# A minibinder against a SiaC family protein

The surface covered by this minibinder combines helices and neighbouring loops of a SiaC family regulatory phosphoprotein domain-containing protein, and displays aromatic, polar and charged side chains. All structures and changes in binding described here come from computation, not experiment.

Target sequence: MDNLFIAASASSPEVDFRFEQRQLSLKGESYPENAAQFWGEIIATLRRFLADDSADAPLTVNVALAYFNSSSTKMLFSLFDALNEKAEAGTEVILNWYHDEDDDTIFEFGQELQEDFPALVFHDHAVSNG

Starting binder, 86 residues: QEERFRELLEEDIEVAYELIDDLRALRGEDEDEKLSDEEYEELIEEIRELAEDLRNNEDNPDKFKKIARKASRLIFQVERLIRRLR

Here is the predicted structure of the unmutated complex.
């Protein structure tokens, strides 16, 4: 399956899904004018990969989103739900959640995602950005 | 970018009032008393206070992202709670 790369914009994150390497990455901020338009094809592409994937190897997902609005949150919930379903089916799915060490709100989002998607192997990463 | 954040705050205010309406409807349908009347009123008041904070700070660019982050989190928490109660 071909990789999915979308360069970051002022209002949308970099998407770097390297399916052959089993490394998925989201980096930046997300508040697109149309979240369903931006995230919809990304999620559909991810679901196609997960449906075709029979590898017995971990899938690593790195998420470093400094901000995401309410509509992006709903789309991200759908993305993590797809990953959680894959993990429930037996694939080890590792979620690395990155946030500014001073950003309690992003940290707390991560804790709630861990509660909602317990099949994911969740790792919280507090980072210093100055 | 600043204009886009103002639009996001207005959208969150609208969502906040929709959540208040949803909680009131759910309270009327909650025959098992999964939440008490007081718990429903506390949630509604918390959301109303969020909407007021959003309005009071829509012209304060130094605080836009911080307030927008808190709004997104509260909205997510309440939507998640409503889903569990239904």
């Amino acid at each position: 399956m071909d990789n999915l790369f979308i360069a970051a914009s002022a209002s949308s994150p970099e998407v770097d899904f390297r399916f052959e390497q089993r490394q998925l990455s989201l980096k930046g901020e997300s508040y697109p004018e149309n979240a369903a338009q931006f995230w919809g094809e990304i999620i559909a592409t991810l679901r196609r990969f997960l449906a075709d994937d029979s590898a017995d190897a971990p899938l690593t997902v790195n998420v470093a989103l400094a901000y995401f609005n309410s509509s992006s949150t709903k789309m991200l919930f759908s993305l993590f739900d797809a990953l959680n379903e894959k993990a429930e089916a037996g694939t080890e799915v590792i979620l690395n959640w990155y946030h500014d060490e001073d950003d309690d709100t992003i940290f707390e989002f991560g804790q709630e995602l861990q509660e909602d998607f317990p099949a994911l192997v969740f790792h919280d990463h507090a980072v210093s950005n100055g | 970018q600043e204009e886009r954040f103002r639009e996001l705050l207005e959208e969150d205010i609208e969502v906040a009032y929709e959540l208040i309406d949803d909680l009131r409807a759910l309270r009327g349908e909650d025959e098992d008393e999964k939440l008490s009347d007081e718990e429903y009123e506390e949630l509604i008041e918390e959301i109303r206070e969020l909407a007021e904070d959003l309005r009071n700070n829509e012209d304060n660019p130094d605080k836009f992202k911080k307030i927008a982050r808190k709004a997104s989190r509260l909205i997510f928490q309440v939507e998640r709670l409503i889903r569990r109660l239904r």

The binder meets the target mainly through its helices 1 and 3. Each candidate carries replacements in the binder and is compared with the current lead, the best design so far.

## Contacts around the edges of the site

The first candidate has glutamate in place of Gln1 and lysine in place of Arg73. In silico, its affinity declines relative to the starting design. Gln1 hydrogen-bonds to target Tyr31, while Arg73 forms salt bridges with target Glu108 and Glu112. Lysine may span those acids less well, but the candidate cannot be placed reliably enough to tell.

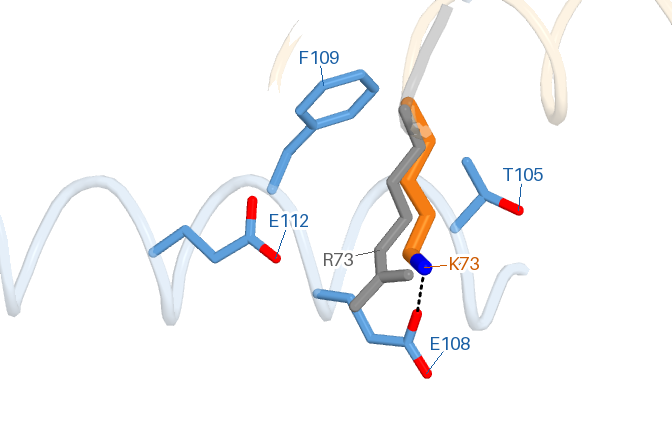
Lysine in place of Arg73 near target Glu108 and Glu112, with the old side chain gray, the new one orange and target residues blue. Here and below, any dashes link polar atoms that lie close in one sampled model; some don't hold up in repeat predictions, and the text doesn't count them.

For methionine in place of Leu8 and tyrosine in place of Glu79, the prediction is that binding is down. Leu8 rests against target Tyr31 and Asn69, and Glu79 pairs with target Lys74. Tyrosine cannot supply that charge, though an uncertain binding geometry leaves the cause open.

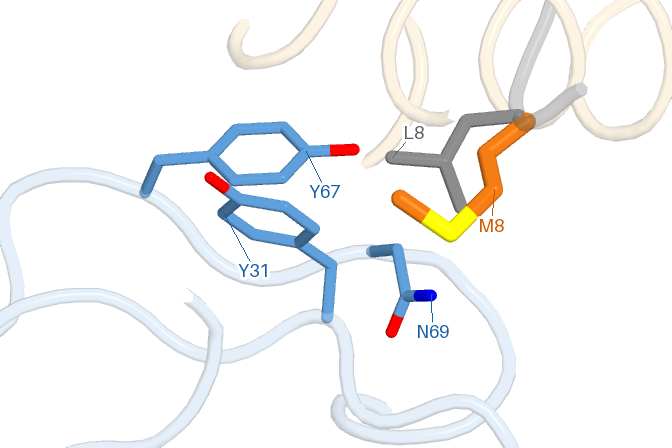
Methionine in place of Leu8, with target Tyr31, Tyr67 and Asn69.

With threonine in place of Gln1, methionine in place of Arg4 and alanine in place of Arg80, the binder is expected to hold the target far more loosely. No dependable complex emerges. Arg4 normally hydrogen-bonds to the backbone of target Tyr31 and Pro32, and Arg80 pairs with target Glu115 and Asp116, so the candidate may lose anchors at both ends of the site.

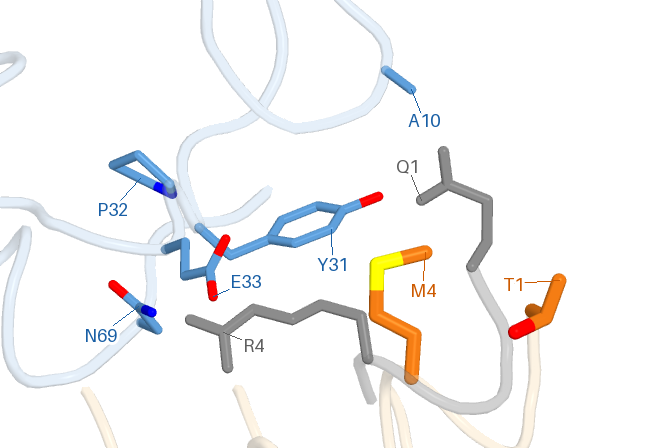
Methionine in place of Arg4 and threonine in place of Gln1, near target Ala10, Tyr31, Pro32 and Glu33.

Asparagine in place of Gln1, aspartate in place of Asn56 and tyrosine in place of Lys65 yield a looser predicted binder. Asn56 has no lasting contact, whereas Lys65 forms a salt bridge with target Glu29 that tyrosine cannot keep. The binder's placement is again uncertain, and the starting design remains the current lead.

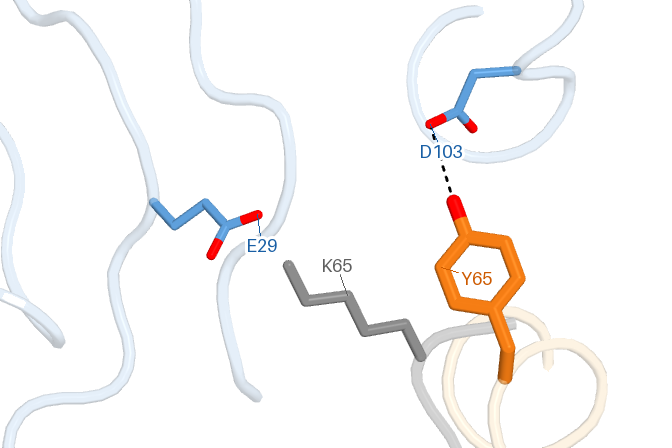
Tyrosine in place of Lys65, with target Glu29 and Asp103.

Next come glutamate in place of Asp12 and lysine in place of Arg69. Computed affinity improves, and both are carried forward. The longer Glu12 keeps the hydrogen bond to target Ser70 and adds one to its backbone. Lys69 preserves the salt bridge with target Asp103 and the bond to the backbone of Ala66, and also touches target Ile106. Both replacements conserve charge while adjusting reach, and either could account for the gain.

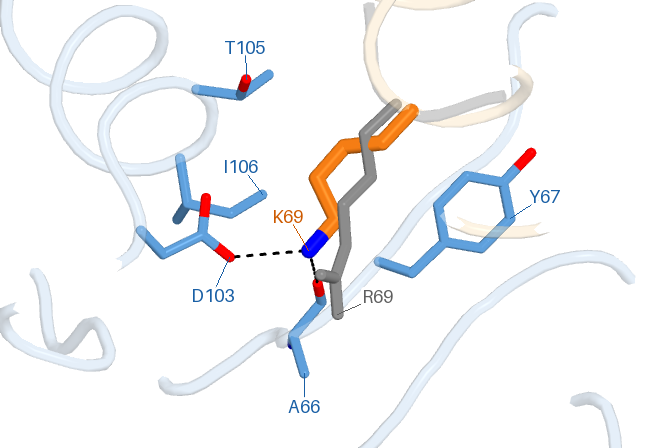
Lysine in place of Arg69, among target Ala66, Tyr67, Asp103, Thr105 and Ile106.

## The middle of binder helix 3 and its surroundings

With serine in place of Asp62 and methionine in place of Ser72, the prediction is that binding is up. Position 62 has no lasting contact either way. Ser72 hydrogen-bonds to the backbone of target Phe68, whereas Met72 lies against target Tyr67, Phe68, Thr105 and Ile106. Covering this largely nonpolar patch plausibly outweighs the lost bond. This candidate becomes the current lead.

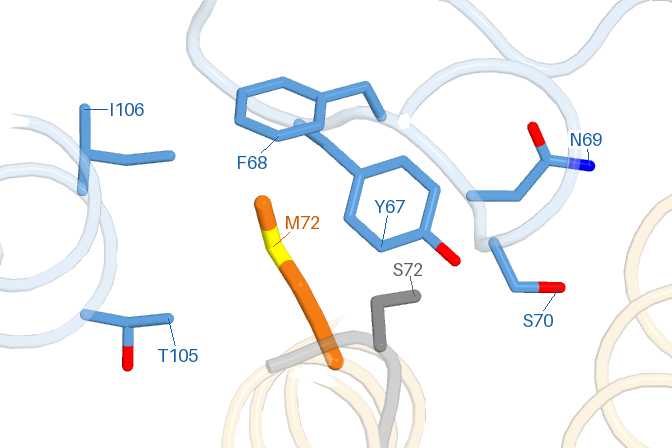
Methionine in place of Ser72, with target Tyr67, Phe68, Thr105 and Ile106.

Given glutamine in place of Met72 and tryptophan in place of Arg83, the modelled binder holds on more loosely. Gln72 bonds to the backbone of target Phe68 but leaves the rest of the patch. Trp83 gives up salt bridges with target Glu112 and Asp116 and only grazes Phe77. Either loss could matter.

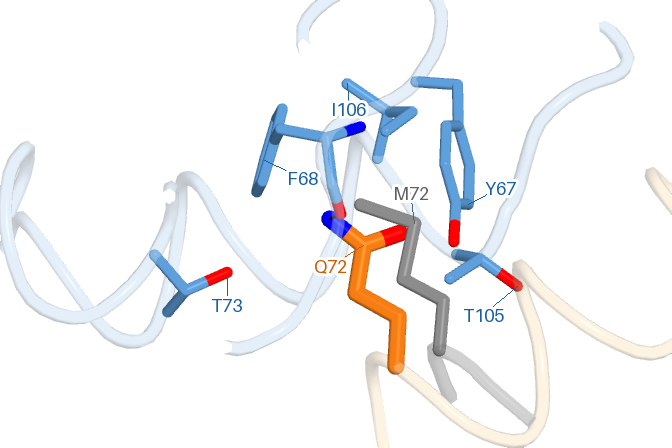
Glutamine in place of Met72, with target Tyr67, Phe68, Thr105 and Ile106.

Methionine in place of Val15 and aspartate in place of Arg84 yield a weaker computed binder. Met15 reaches target Ser70 and Lys74, where valine only brushes Ser70. However, Asp84 forfeits the salt bridge with target Glu115 and brings negative charge toward an acidic helix. The binder also shifts, separating its Arg73 from target Glu108.

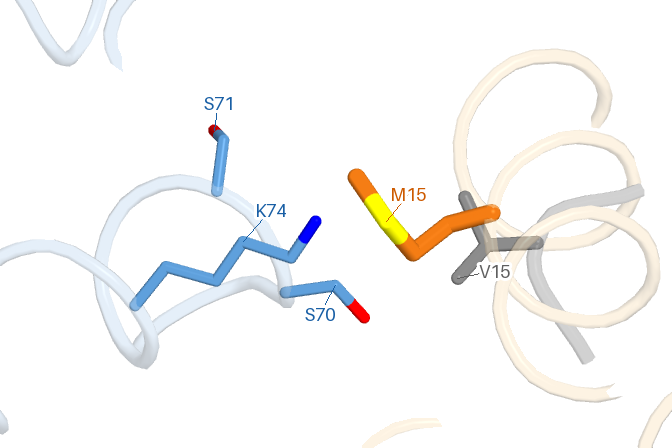
Methionine in place of Val15, with target Ser70, Ser71 and Lys74.

The next candidate has leucine in place of Ala68 and isoleucine in place of Phe76. In silico, affinity improves, and both are retained. Leu68 offers more nonpolar surface to target Tyr67 than alanine does. Ile76 keeps contact with target Phe109 but no longer reaches Glu108 or Glu112. The gain may come from leucine, from a better fit at position 76, or from both.

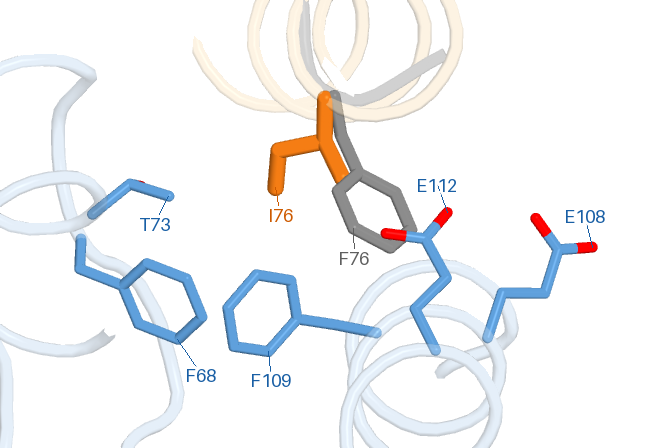
Isoleucine in place of Phe76, near target Phe68, Glu108, Phe109 and Glu112.

For lysine in place of Glu11 and aspartate in place of Leu68, predicted binding is sharply down. Glu11 only skims target Asn69, while Leu68 sits on target Tyr67. A carboxylate is costly to bury against an aromatic ring, which makes Asp68 the likelier cause, although no trustworthy pose supports that inference.

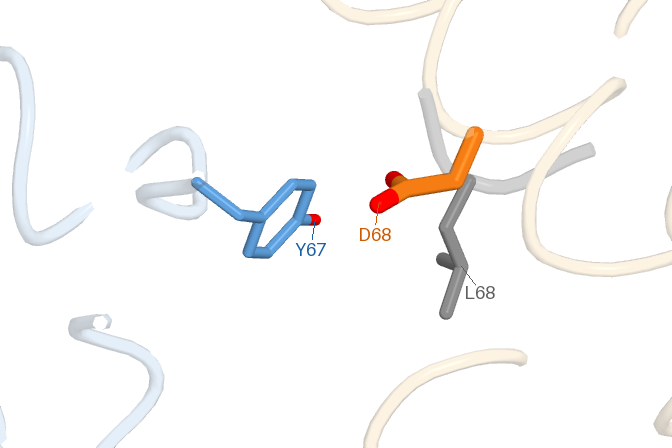
Aspartate in place of Leu68 beside target Tyr67, with the variant laid onto the earlier design's pose.

## The Tyr67 loop and the Ser70 helix of the target

With glutamine in place of Leu8, isoleucine in place of Glu79 and tryptophan in place of Arg83, the binder is predicted to hold on more tightly. Gln8 stays against target Tyr31 and adds a hydrogen bond to Tyr67. Glu79 by now scarcely reaches target Lys74, whereas Ile79 nestles against target Ser70, Thr73, Lys74 and Phe77. Trp83 trades a salt bridge with target Asp116 for packing against Phe77 and Asp81. It fits more closely than in its earlier candidate, perhaps helped by its new neighbours. All three enter the current lead.

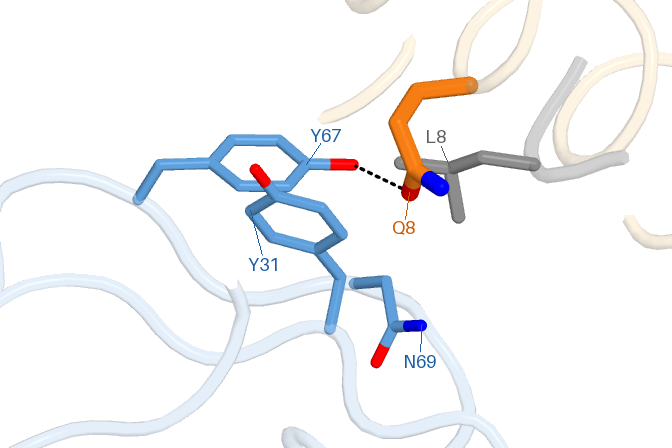
Glutamine in place of Leu8, with target Tyr31, Tyr67 and Asn69.

Glutamate in place of Arg48 and phenylalanine in place of Ile76 yield a looser binder in the model. Position 48, on helix 2, makes no lasting target contact. Phe76 extends beyond isoleucine's partners, target Phe68 and Phe109, to Thr73, Phe77, Glu112 and Leu113, while binder Gln8 loses its bond to target Tyr67. Broader local contact does not ensure a better prediction, and the charge reversal at position 48 may contribute.

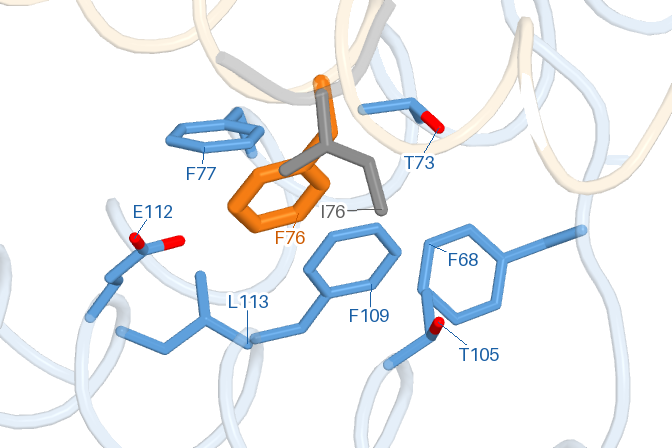
Phenylalanine in place of Ile76, among target Phe68, Thr73, Phe77, Phe109 and Leu113.

Another candidate pairs glutamine in place of Glu12 with glutamate in place of Arg48. Its computed affinity declines steeply. Gln12 retains the bond to the backbone of target Ser70 but loses its other contacts with that serine. A neutral amide is generally a weaker hydrogen-bond acceptor than a carboxylate, although Glu48, shared with the preceding candidate, could also be responsible.

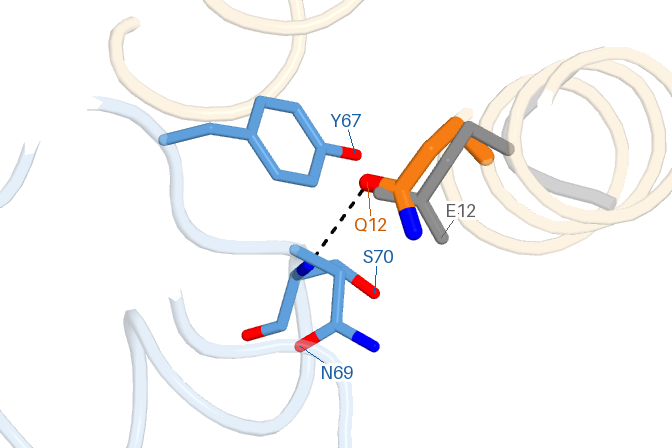
Glutamine in place of Glu12, with target Tyr67, Asn69 and Ser70.

For aspartate in place of Glu12 and aspartate in place of Leu19, the prediction is that binding is up, and both are kept. Leu19 hardly meets target Lys74, but Asp19 forms a salt bridge with it, supplying the kind of partner that Glu79 once provided. Asp12 packs against target Asn69 and Ser70 and bonds only to the serine's backbone. The side-chain bond therefore appears dispensable, and charge may matter more than length at position 12.

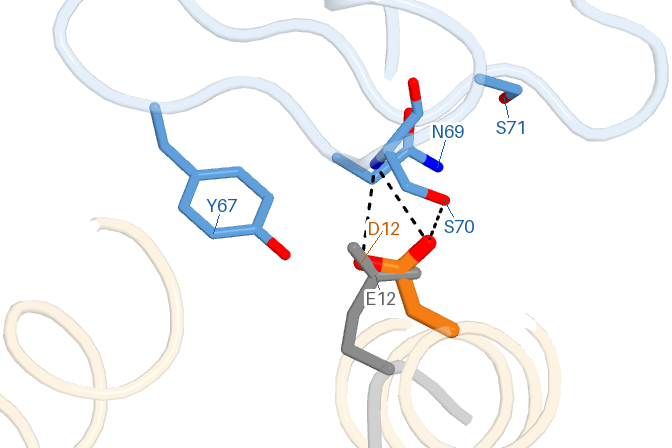
Aspartate in place of Glu12, with target Asn69, Ser70 and Ser71.

## The aromatic patches and the binder's outer surface

With tryptophan in place of Phe5, leucine in place of Gln8 and phenylalanine in place of Ile76, the binder is expected to hold on much more loosely. Trp5 loses phenylalanine's packing on target Tyr31 and Tyr67, and Leu8 cannot make glutamine's hydrogen bonds to target Tyr67 and Asn69. Phe76 again spreads widely, so the losses on helix 1 are the more evident explanation.

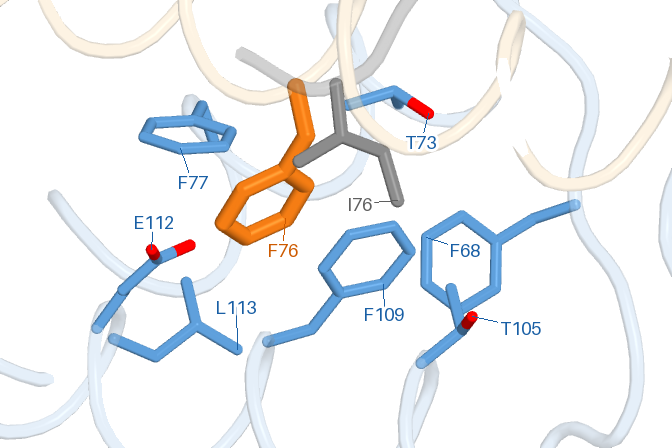
Phenylalanine in place of Ile76, with target Phe68, Phe77, Phe109 and Glu112.

Glutamate in place of Asp21 and phenylalanine in place of Ile76 yield a binder predicted to be about equivalent to the current lead, which stays unchanged. Position 21 has no lasting target contact. Phe76 regains its broad footprint, but binder Met72 leaves target Phe68 and Thr105 for Phe109. The ring thus seems tolerated without offering a net benefit.

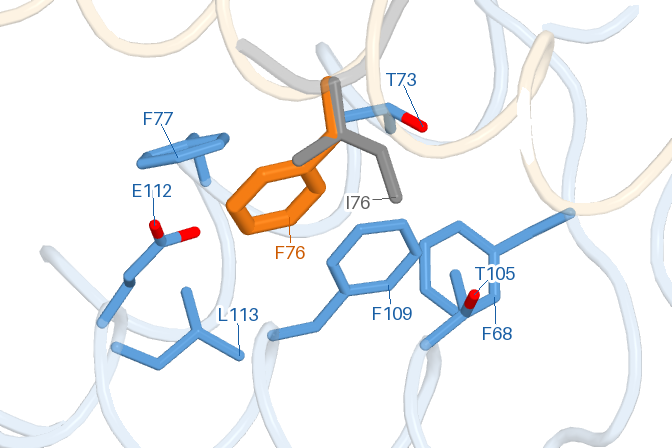
Phenylalanine in place of Ile76, with target Phe68, Thr105, Phe109 and Leu113.

The next candidate has glutamine in place of Glu39 and phenylalanine in place of Tyr40, both on helix 2. In silico, affinity falls far below that of the current lead. Neither position contacts the target steadily, before or after. Binder Gln8 loses its bond to target Tyr67 and Met72 leaves target Thr105, but the contacts do not explain so large a decline.

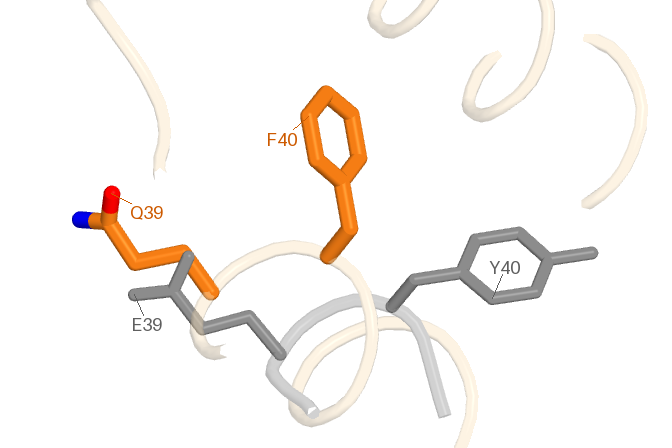
Glutamine in place of Glu39 and phenylalanine in place of Tyr40, with no target residue close enough to be drawn.

## The interface as a whole

The best design overall is the candidate that introduces Asp19 and restores Asp12. It also carries Gln8, Ser62, Leu68, Lys69, Met72, Ile76, Ile79 and Trp83. Its interface is modelled with confidence, and its predicted binding is far stronger than that of the starting design.

Final sequence: QEERFREQLEEDIEVAYEDIDDLRALRGEDEDEKLSDEEYEELIEEIRELAEDLRNNEDNPSKFKKILKKAMRLIIQVIRLIWRLR

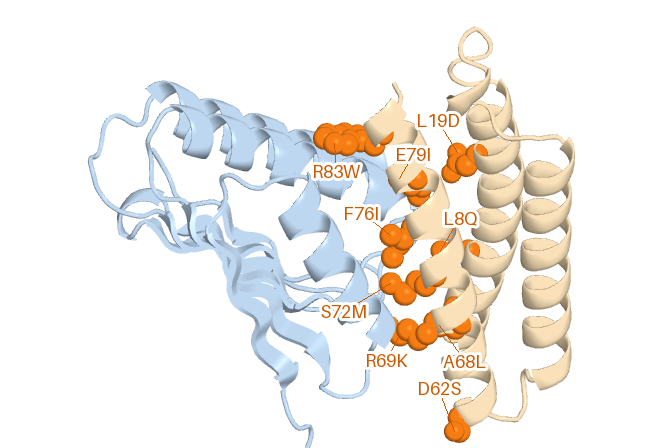
The final complex, with the target pale blue, the binder pale orange and side chains that differ from the start as orange spheres.

The predictions favor a nonpolar strip along binder helix 3: Leu68 on target Tyr67, Met72 across target Phe68 and Ile106, Ile76 on target Phe109, and Ile79 and Trp83 around target Phe77. Positive side chains border it, with binder Lys69 meeting target Asp103, and Arg73, Arg80 and Arg84 facing target Glu108, Glu112, Glu115 and Asp116. On helix 1 they favor Phe5 against target Tyr31 and Tyr67, a hydrogen-bonding Gln8, an acid at position 12 for target Ser70, and Asp19 for target Lys74.

Because the replacements come in groups, each preference is an inference. The predictions argue against polar residues at binder positions 68 and 72, tryptophan at 5, a neutral residue at 12, and removing the arginines that face the acidic helix. Extra bulk at 76 brings no computed advantage, and changes on helix 2 cannot be assumed harmless simply because they lie away from the target.